Editing an antibody against the flagellar protein FliT

Target, FliT from Clostridium: MDLKTYLEEFRDITLDTIDAFKKEEYELGDKLLDKRRKTIGRIEEIEYTIEEFRALDGEFQLRDLNKELEYTIEKERQKIRKELDEINLRRNTNNGYNTQNKSVIFSRKI

Starting antibody variable domains: VH: QVQLVQSGAEVKKPGASVKVSCKAFGYTEDLRNIHWVRQAPGQGLEWVGWIFLFAGSTNYAQKFQGRVTMTRDTSISTAYMELSRLRSDDTAVYYCAREDYRKGALLIWGQGTMVTVSS VL: DIQMTQSPSSVSASVGDRVTIACRASESISDRLNWYQQRPGKAPQLLIYAASNLQSGVPSRFSGSGSGTDFTLTINSLQPEDFATYYCQQAFWGSRTFGGGTKLEIK

Folding the sequences together gives this model.
């Protein structure tokens, strides 16, 4: 019962996190990653069997969703890097300015 | 927003295999599980299984374990269901359906593909 | 796989009647039960998800109830367009087993 409730919450937070990054709402995405980490901590405090976890993971596809989250974050990092490269190209051509806000946001996550 | 379009009707002999496609159109970034559901003439709905398009993981109904293979090509937002060692009682309309992942329900359905297995 | 038993297999009723359709799961599925309507020659359409939640665009004369193993779909004030077959479906443990269906015939 308590495990199922937390894993359902974890699934929903994971979905919200994926959605936030896809919408380029990076501050919200970072906040949701922190909430997700806290939910993991609560799950680790619960006593359960491997069979209970596997059954609920099968119901909620938590491993699959985690793969999607990792891919989504990496895809957004690649978008940010490409935008920074384009800005740096314009800066080098036009004696331009440093615009690192997006890169700093993603660097803090590492 | 998402529309599912399936491949055309198929006629097969017993012992053959069939592969039905299901292509998603529209906004596909939230597309996760595609389910396959069949309906024999005059009969009820029978769940065959699902595939998670991103990861390719699958879950098959026990009845089809060992005869069904679900695959996907994410570059064209297409799911496939292959059923092998066909029997006459595999004659059915085969639907694909998109799950609304938060509801756990099949919200968007393809038009269906008639598969006929006869001698 | 969880087995779903649906009853009755068919029901005949008049416009304006209240109709109740039952669905039983072989083991507890919490509230993880969906209801679909299928008109002849058409793909099914979602009516109710998670036992009692009405899908957007579905008339309020449809309602669902139940939890655990026993679930019901109720149609209040039956209309001519409600002539169809109705399916329950469990959504527990990742599988999506259907009930056998209930054909609703309008007298």
């Amino acid at each position: 019962m308590d495990l199922k409730t937390y894993l359902e919450e974890f699934r929903d937070i994971t979905l919200d996190t994926i959605d936030a990054f896809k919408k380029e709402e990076y501050e919200l995405g970072d906040k949701l990653l922190d909430k997700r980490r806290k939910t993991i901590g609560r799950i680790e405090e619960i006593e359960y069997t491997i069979e209970e976890f596997r059954a609920l993971d099968g119901e909620f596809q938590l491993r699959d969703l985690n793969k999607e989250l990792e891919y989504t974050i990496e895809k957004e990092r690649q978008k940010i890097r490409k935008e920074l490269d384009e800005i740096n190209l314009r800066r080098n051509t036009n004696n331009g300015y440093n615009t690192q806000n997006k890169s700093v946001i993603f660097s803090r996550k590492i | 927003q998402v529309q599912l379009v399936q491949s055309g009707a198929e006629v097969k002999k017993p012992g053959a295999s069939v592969k039905v496609s299901c292509k998603a159109f529209g906004y596909t970034e939230d597309l996760r599980n595609i389910h396959w559901v069949r309906q024999a003439p005059g009969q009820g709905l029978e769940w065959v299984g699902w595939i998670f398009l991103f990861a390719g993981s699958t879950n098959y109904a026990q009845k089809f374990q060992g005869r069904v293979t679900m695959t996907r090509d994410t570059s064209i937002s297409t799911a496939y269901m292959e059923l092998s060692r066909l029997r006459s009682d595999d004659t059915a309309v085969y639907y694909c359906a998109r799950e609304d992942y938060r509801k756990g329900a099949l919200l968007i359905w393809g038009q269906g593909t008639m598969v006929t297995v006869s001698s | 796989d969880i087995q779903m038993t649906q009853s009755p297999s068919s029901v005949s009723a008049s416009v304006g009647d209240r109709v109740t359709i039952a669905c039983r799961a072989s083991e507890s599925i919490s509230d993880r039960l969906n209801w679909y309507q299928q008109r002849p020659g058409k793909a099914p359409q979602l009516l109710i998800y998670a036992a009692s939640n009405l899908q957007s665009g579905v008339p309020s004369r449809f309602s669902g109830s139940g939890s655990g193993t026993d679930f019901t779909l109720t149609i209040n004030s039956l209309q001519p367009e409600d002539f169809a077959t109705y399916y329950c479906q469990q959504a527990f443990w990742g599988s999506r087993t259907f009930g056998g269906g209930t054909k609703l015939e309008i007298k």

The site was largely helical and rich in charge. One stretch of the target supplied Glu8, Arg11, Leu15, Asp16, Asp19 and Lys22; another supplied the loop residue Gln61 and the helical residues Asp64, Leu65, Lys67, Glu68 and Tyr71. Numbering is sequential along each chain, and CDRs are the antibody's binding loops. All structures, and every gain, loss or tie, were computed rather than measured.

The first variant carried light-chain Trp93Gly in CDR-L3, where the tryptophan had rested against target Ala55. It scored above the starting design and became the current lead. The glycine backbone hydrogen-bonded to target Glu59, suggesting that a smaller, more flexible residue let the loop settle differently.

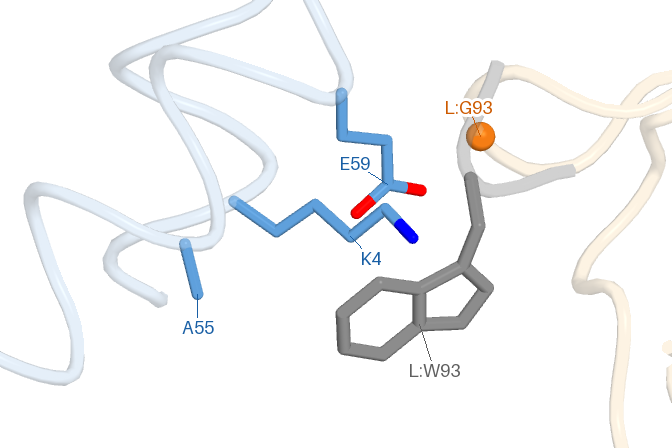
Light-chain Trp93Gly is shown with target Lys4, Ala55 and Glu59, with the old side chain gray, the new orange and target residues blue. Dashes in these pictures mark polar contacts in a single prediction; the text counts only contacts that most of the models share.

Next came heavy-chain Gly104Tyr in CDR-H3 and light-chain Gly94Ala. The former glycine had no stable target contact, and the latter grazed target Glu59. The pair was computed to be favorable and was carried forward. The tyrosine lay against target Arg11 and hydrogen-bonded to it and Glu8, while the alanine only brushed the surface and light-chain Gly93 lost its hydrogen bond. The added contacts could explain the gain, but neither edit was isolated.

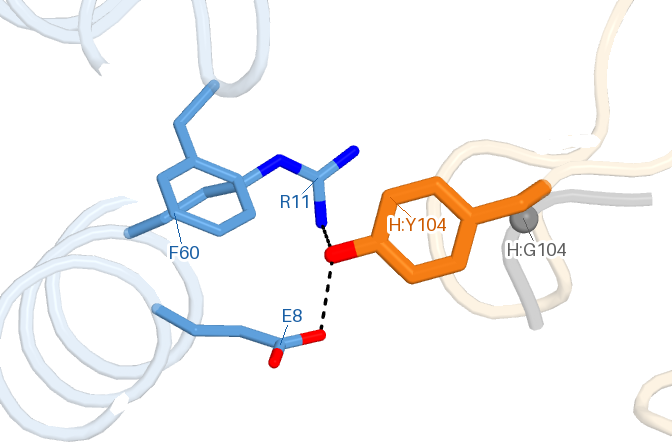
Heavy-chain Gly104Tyr is shown with target Glu8, Arg11 and Phe60.

Heavy-chain Phe54Tyr and Tyr104Trp changed both a CDR-H2 ring resting on target Lys67, Glu68 and Tyr71 and the new tyrosine at target Glu8 and Arg11. The variant scored about level with the current lead and was not kept. Heavy-chain Tyr54 traded contact with target Lys67 for a hydrogen bond to Lys22. The tryptophan met target Arg11 and Phe60 without hydrogen bonds, so gains and losses may have balanced.

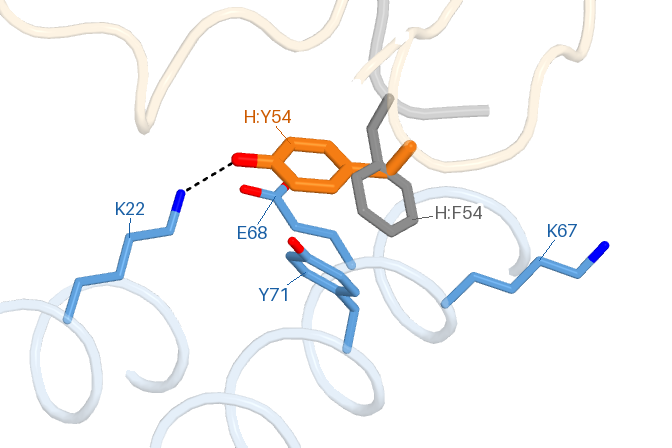
Heavy-chain Phe54Tyr is shown with target Lys22, Lys67, Glu68 and Tyr71.

Heavy-chain Tyr104Gln put a flexible amide in place of the ring beside target Glu8 and Arg11. It was expected to reduce affinity and was dropped. Glutamine still hydrogen-bonded to target Arg11 but no longer lay against it or bonded to Glu8. A polar group apparently could not replace the ring's broad surface.

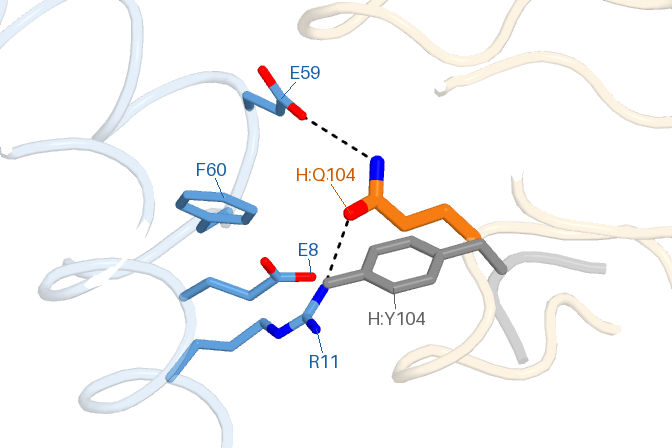
Heavy-chain Tyr104Gln is shown with target Glu8, Arg11, Glu59 and Phe60.

Light-chain Arg32His and Phe92Met replaced a CDR-L1 arginine salt-bridged to target Glu8 and a CDR-L3 ring that skimmed target Lys4. This variant scored far below the current lead. Both new residues made only glancing contact, and heavy-chain Tyr104 also lost its hydrogen bond to target Glu8. Leaving that carboxylate without these partners was a plausible cost, though either edit could have contributed.

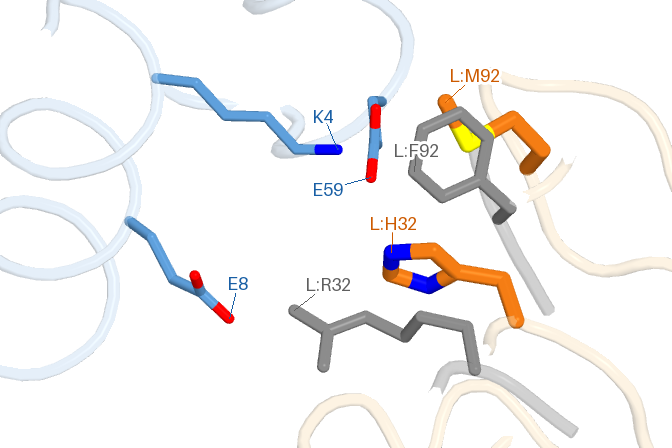
Light-chain Arg32His and Phe92Met are shown with target Lys4, Glu8 and Glu59.

Heavy-chain Phe52Asn and Leu107Asp altered a CDR-H2 ring lying on target Asp64 and Leu65 and a CDR-H3 leucine with no lasting target contact. Together they were expected to enhance affinity, and the variant became the current lead. Asparagine stayed against target Asp64, while the new aspartate remained off the interface. Heavy-chain Asp30 gained a salt bridge to target Lys22, and heavy-chain Arg32 moved from target Leu15 to Leu65. The loops may have fitted more closely, but the credit belonged to the pair.

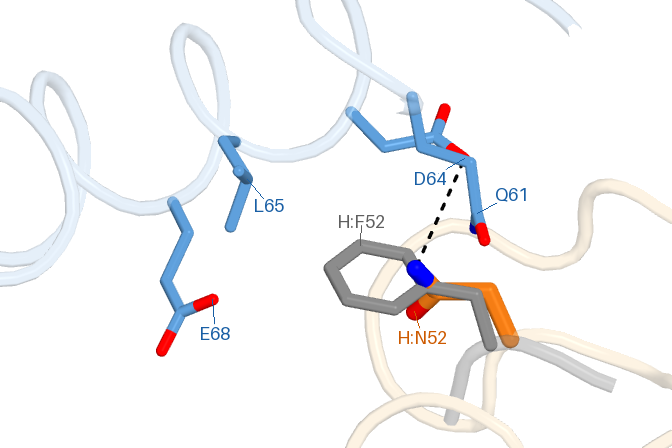
Heavy-chain Phe52Asn is shown with target Gln61, Asp64, Leu65 and Glu68.

Heavy-chain Trp50Leu and Phe54His exchanged CDR-H2 rings, the first against target Gln61 and the second against target Lys67, Glu68 and Tyr71. The combination was computed to be strongly unfavorable. The antibody shifted, leucine made no stable contact, and histidine touched only target Glu68, with a hydrogen bond. Lost aromatic packing probably outweighed that bond.

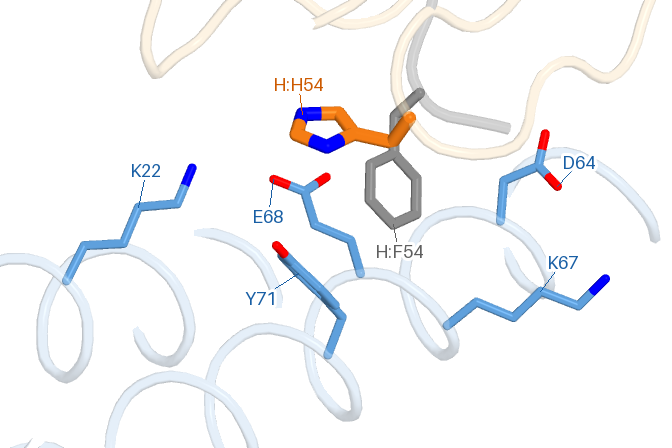
Heavy-chain Phe54His is shown with target Lys22, Asp64, Lys67, Glu68 and Tyr71.

Heavy-chain Asn52Lys placed a long, positive side chain where asparagine touched target Asp64. It scored far below the current lead. Lysine reached that aspartate without forming a salt bridge, the antibody moved, and heavy-chain Asn33 and Trp50 lost hold of target Gln61. There was probably too little room for lysine's length, despite the opposite charge nearby.

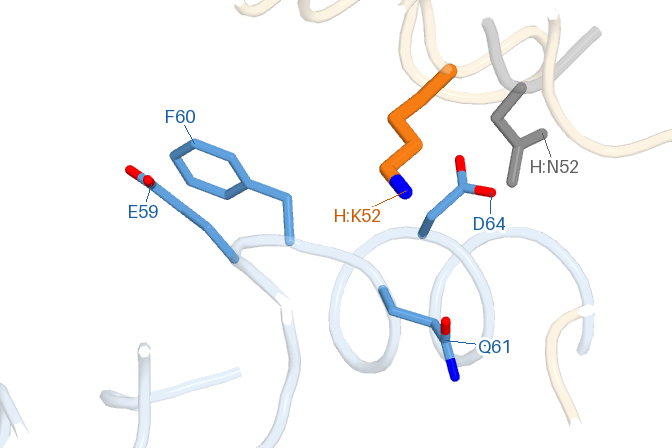
Heavy-chain Asn52Lys is shown with target Glu59, Phe60, Gln61 and Asp64.

Heavy-chain Arg32Gly and Phe54Ser followed. The CDR-H1 arginine had touched target Leu65 and salt-bridged to Glu68, while the ring covered target Lys67, Glu68 and Tyr71. The edits were expected to reduce affinity sharply. No reliable binding arrangement emerged, so contacts could not explain the result, although removing both large side chains plausibly left this helix unsupported.

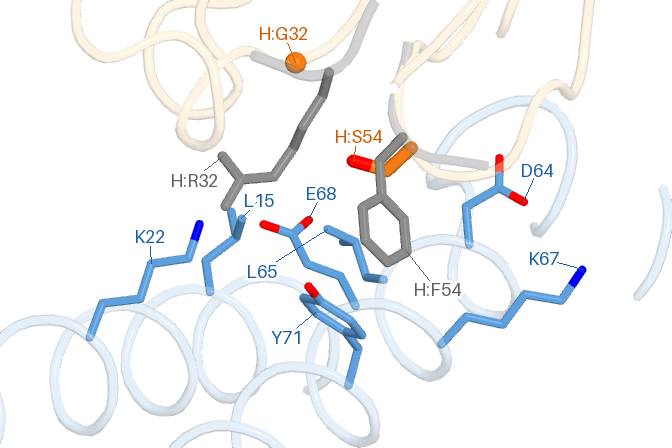
Heavy-chain Phe54Ser and Arg32Gly are overlaid on the earlier design's pose, with target residues including Leu65, Lys67, Glu68 and Tyr71.

Heavy-chain Tyr104Phe removed the hydroxyl from the residue hydrogen-bonded to target Glu8 and Arg11. The edit was computed to be roughly neutral, and tyrosine stayed. Phenylalanine rested against target Arg11 and Phe60 without those bonds, implying that the ring mattered more than its hydroxyl.

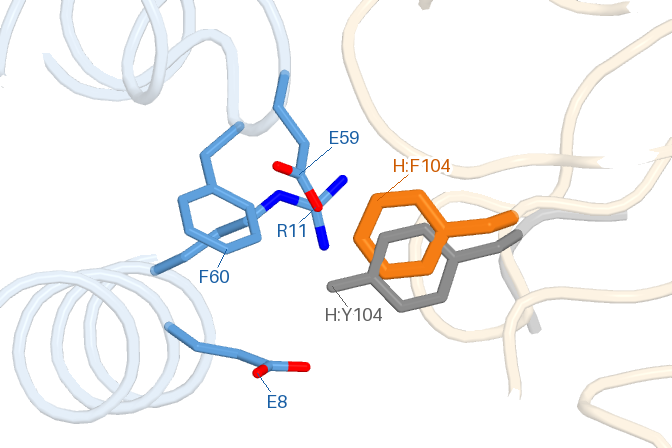
Heavy-chain Tyr104Phe is shown with target Glu8, Arg11, Glu59 and Phe60.

Heavy-chain Tyr104Leu and light-chain Phe92Val substituted branched side chains for the ring at target Glu8 and Arg11 and the ring grazing target Lys4. The variant scored far below the current lead. Leucine scarcely reached target Arg11, and valine had no persistent contact. Hydrophobicity alone seemed insufficient, though the two effects could not be separated.

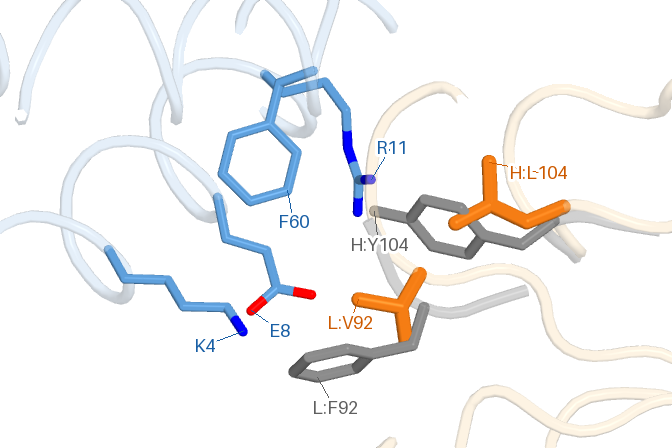
Heavy-chain Tyr104Leu and light-chain Phe92Val are shown with target Lys4, Glu8, Arg11 and Phe60.

Heavy-chain Asn52Thr swapped the residue touching target Asp64 for another small polar one. Expected affinity was about unchanged, so asparagine remained. Threonine touched target Gln61 and hydrogen-bonded to Asp64, as did the neighboring antibody backbone, but heavy-chain Asn33 and Ser57 lost their hydrogen bonds. One polar network apparently substituted for another.

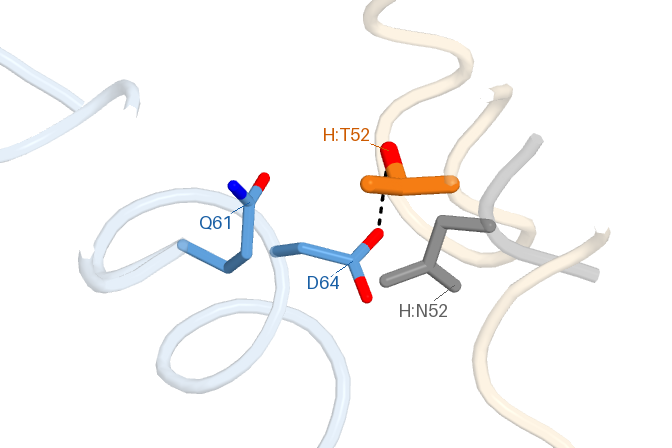
Heavy-chain Asn52Thr is shown with target Gln61 and Asp64.

Heavy-chain Phe54Tyr, now alone, added a hydroxyl to the ring on target Lys67, Glu68 and Tyr71. It scored below the current lead. Tyrosine again bonded to target Lys22 and left Lys67, while heavy-chain Arg32 lost contact with target Leu65. The new bond may not have repaid the disturbed packing, a cost perhaps masked earlier by the accompanying edit or the different lead.

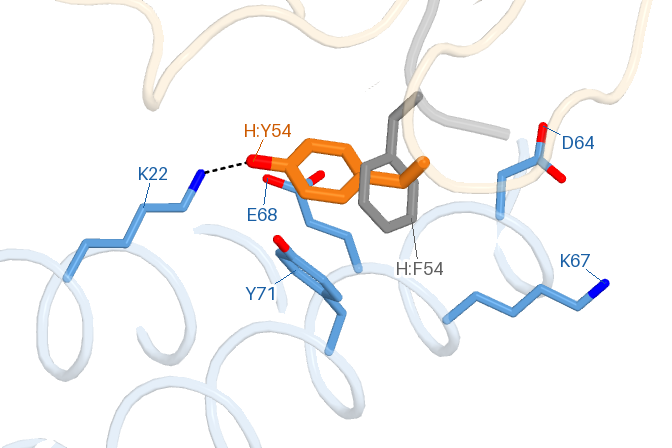
Heavy-chain Phe54Tyr is shown with target Lys22, Asp64, Lys67, Glu68 and Tyr71.

Heavy-chain Tyr104Arg introduced a positive charge where tyrosine had linked target Glu8 and Arg11. It was computed to be highly unfavorable. The new arginine sat near target Arg11 without pairing with Glu8, so repulsion probably compounded the loss of the ring.

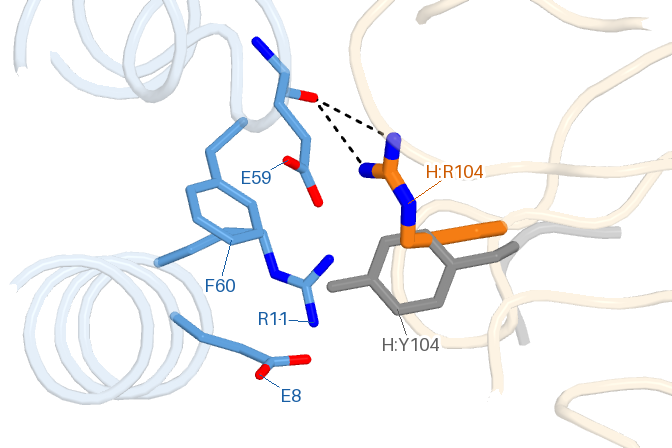
Heavy-chain Tyr104Arg is shown with target Glu8, Arg11, Glu59 and Phe60.

Heavy-chain Phe54Glu introduced a negative charge where the ring had met target Lys67, Glu68 and Tyr71. It was expected to reduce affinity greatly. Glutamate formed a salt bridge with target Lys75, but the antibody shifted and heavy-chain Asp30 lost its bridge to target Lys22. The new charge pair seemingly could not replace the ring's fit.

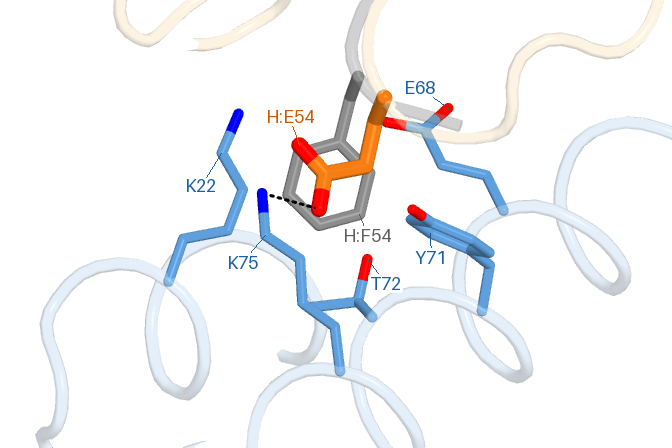
Heavy-chain Phe54Glu is shown with target Lys22, Glu68, Tyr71, Thr72 and Lys75, with the old binder overlaid on the new pose.

The best design combined light-chain Trp93Gly and Gly94Ala with heavy-chain Phe52Asn, Gly104Tyr and Leu107Asp. It scored far above the start, and its interface was predicted with confidence.

Final sequence: VH: QVQLVQSGAEVKKPGASVKVSCKAFGYTEDLRNIHWVRQAPGQGLEWVGWINLFAGSTNYAQKFQGRVTMTRDTSISTAYMELSRLRSDDTAVYYCAREDYRKYALDIWGQGTMVTVSS VL: DIQMTQSPSSVSASVGDRVTIACRASESISDRLNWYQQRPGKAPQLLIYAASNLQSGVPSRFSGSGSGTDFTLTINSLQPEDFATYYCQQAFGASRTFGGGTKLEIK

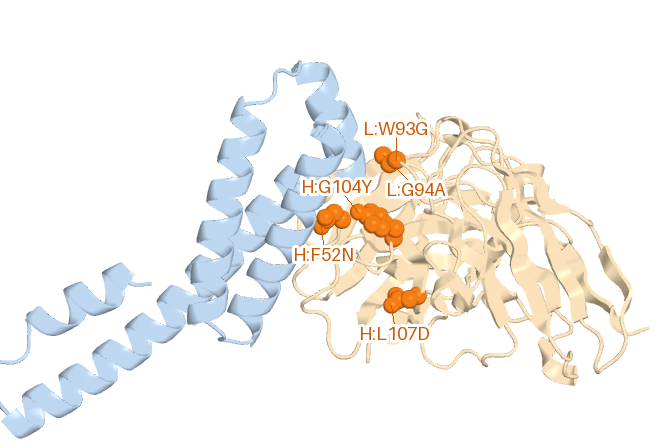
The final complex is shown with the target pale blue, the binder pale orange and side chains that differ from the start as orange spheres.

The predictions favored aromatic surfaces against this charged site: phenylalanine at heavy-chain position 54, and tyrosine or phenylalanine at heavy-chain position 104, against target Arg11. They also favored a small polar residue at heavy-chain position 52 and glycine over tryptophan at light-chain position 93. Paired edits suggested keeping heavy-chain Trp50 on target Gln61, heavy-chain Arg32 on target Glu68 and light-chain Arg32 on target Glu8. Heavy-chain Tyr101 and Arg102, never edited, covered target Leu15, with the arginine bridging to target Asp16 and Asp19. The changes to avoid were replacing the rings at heavy-chain positions 54 and 104 with nonaromatic side chains, and placing a charge there or at heavy-chain position 52 merely because an opposite charge lay nearby.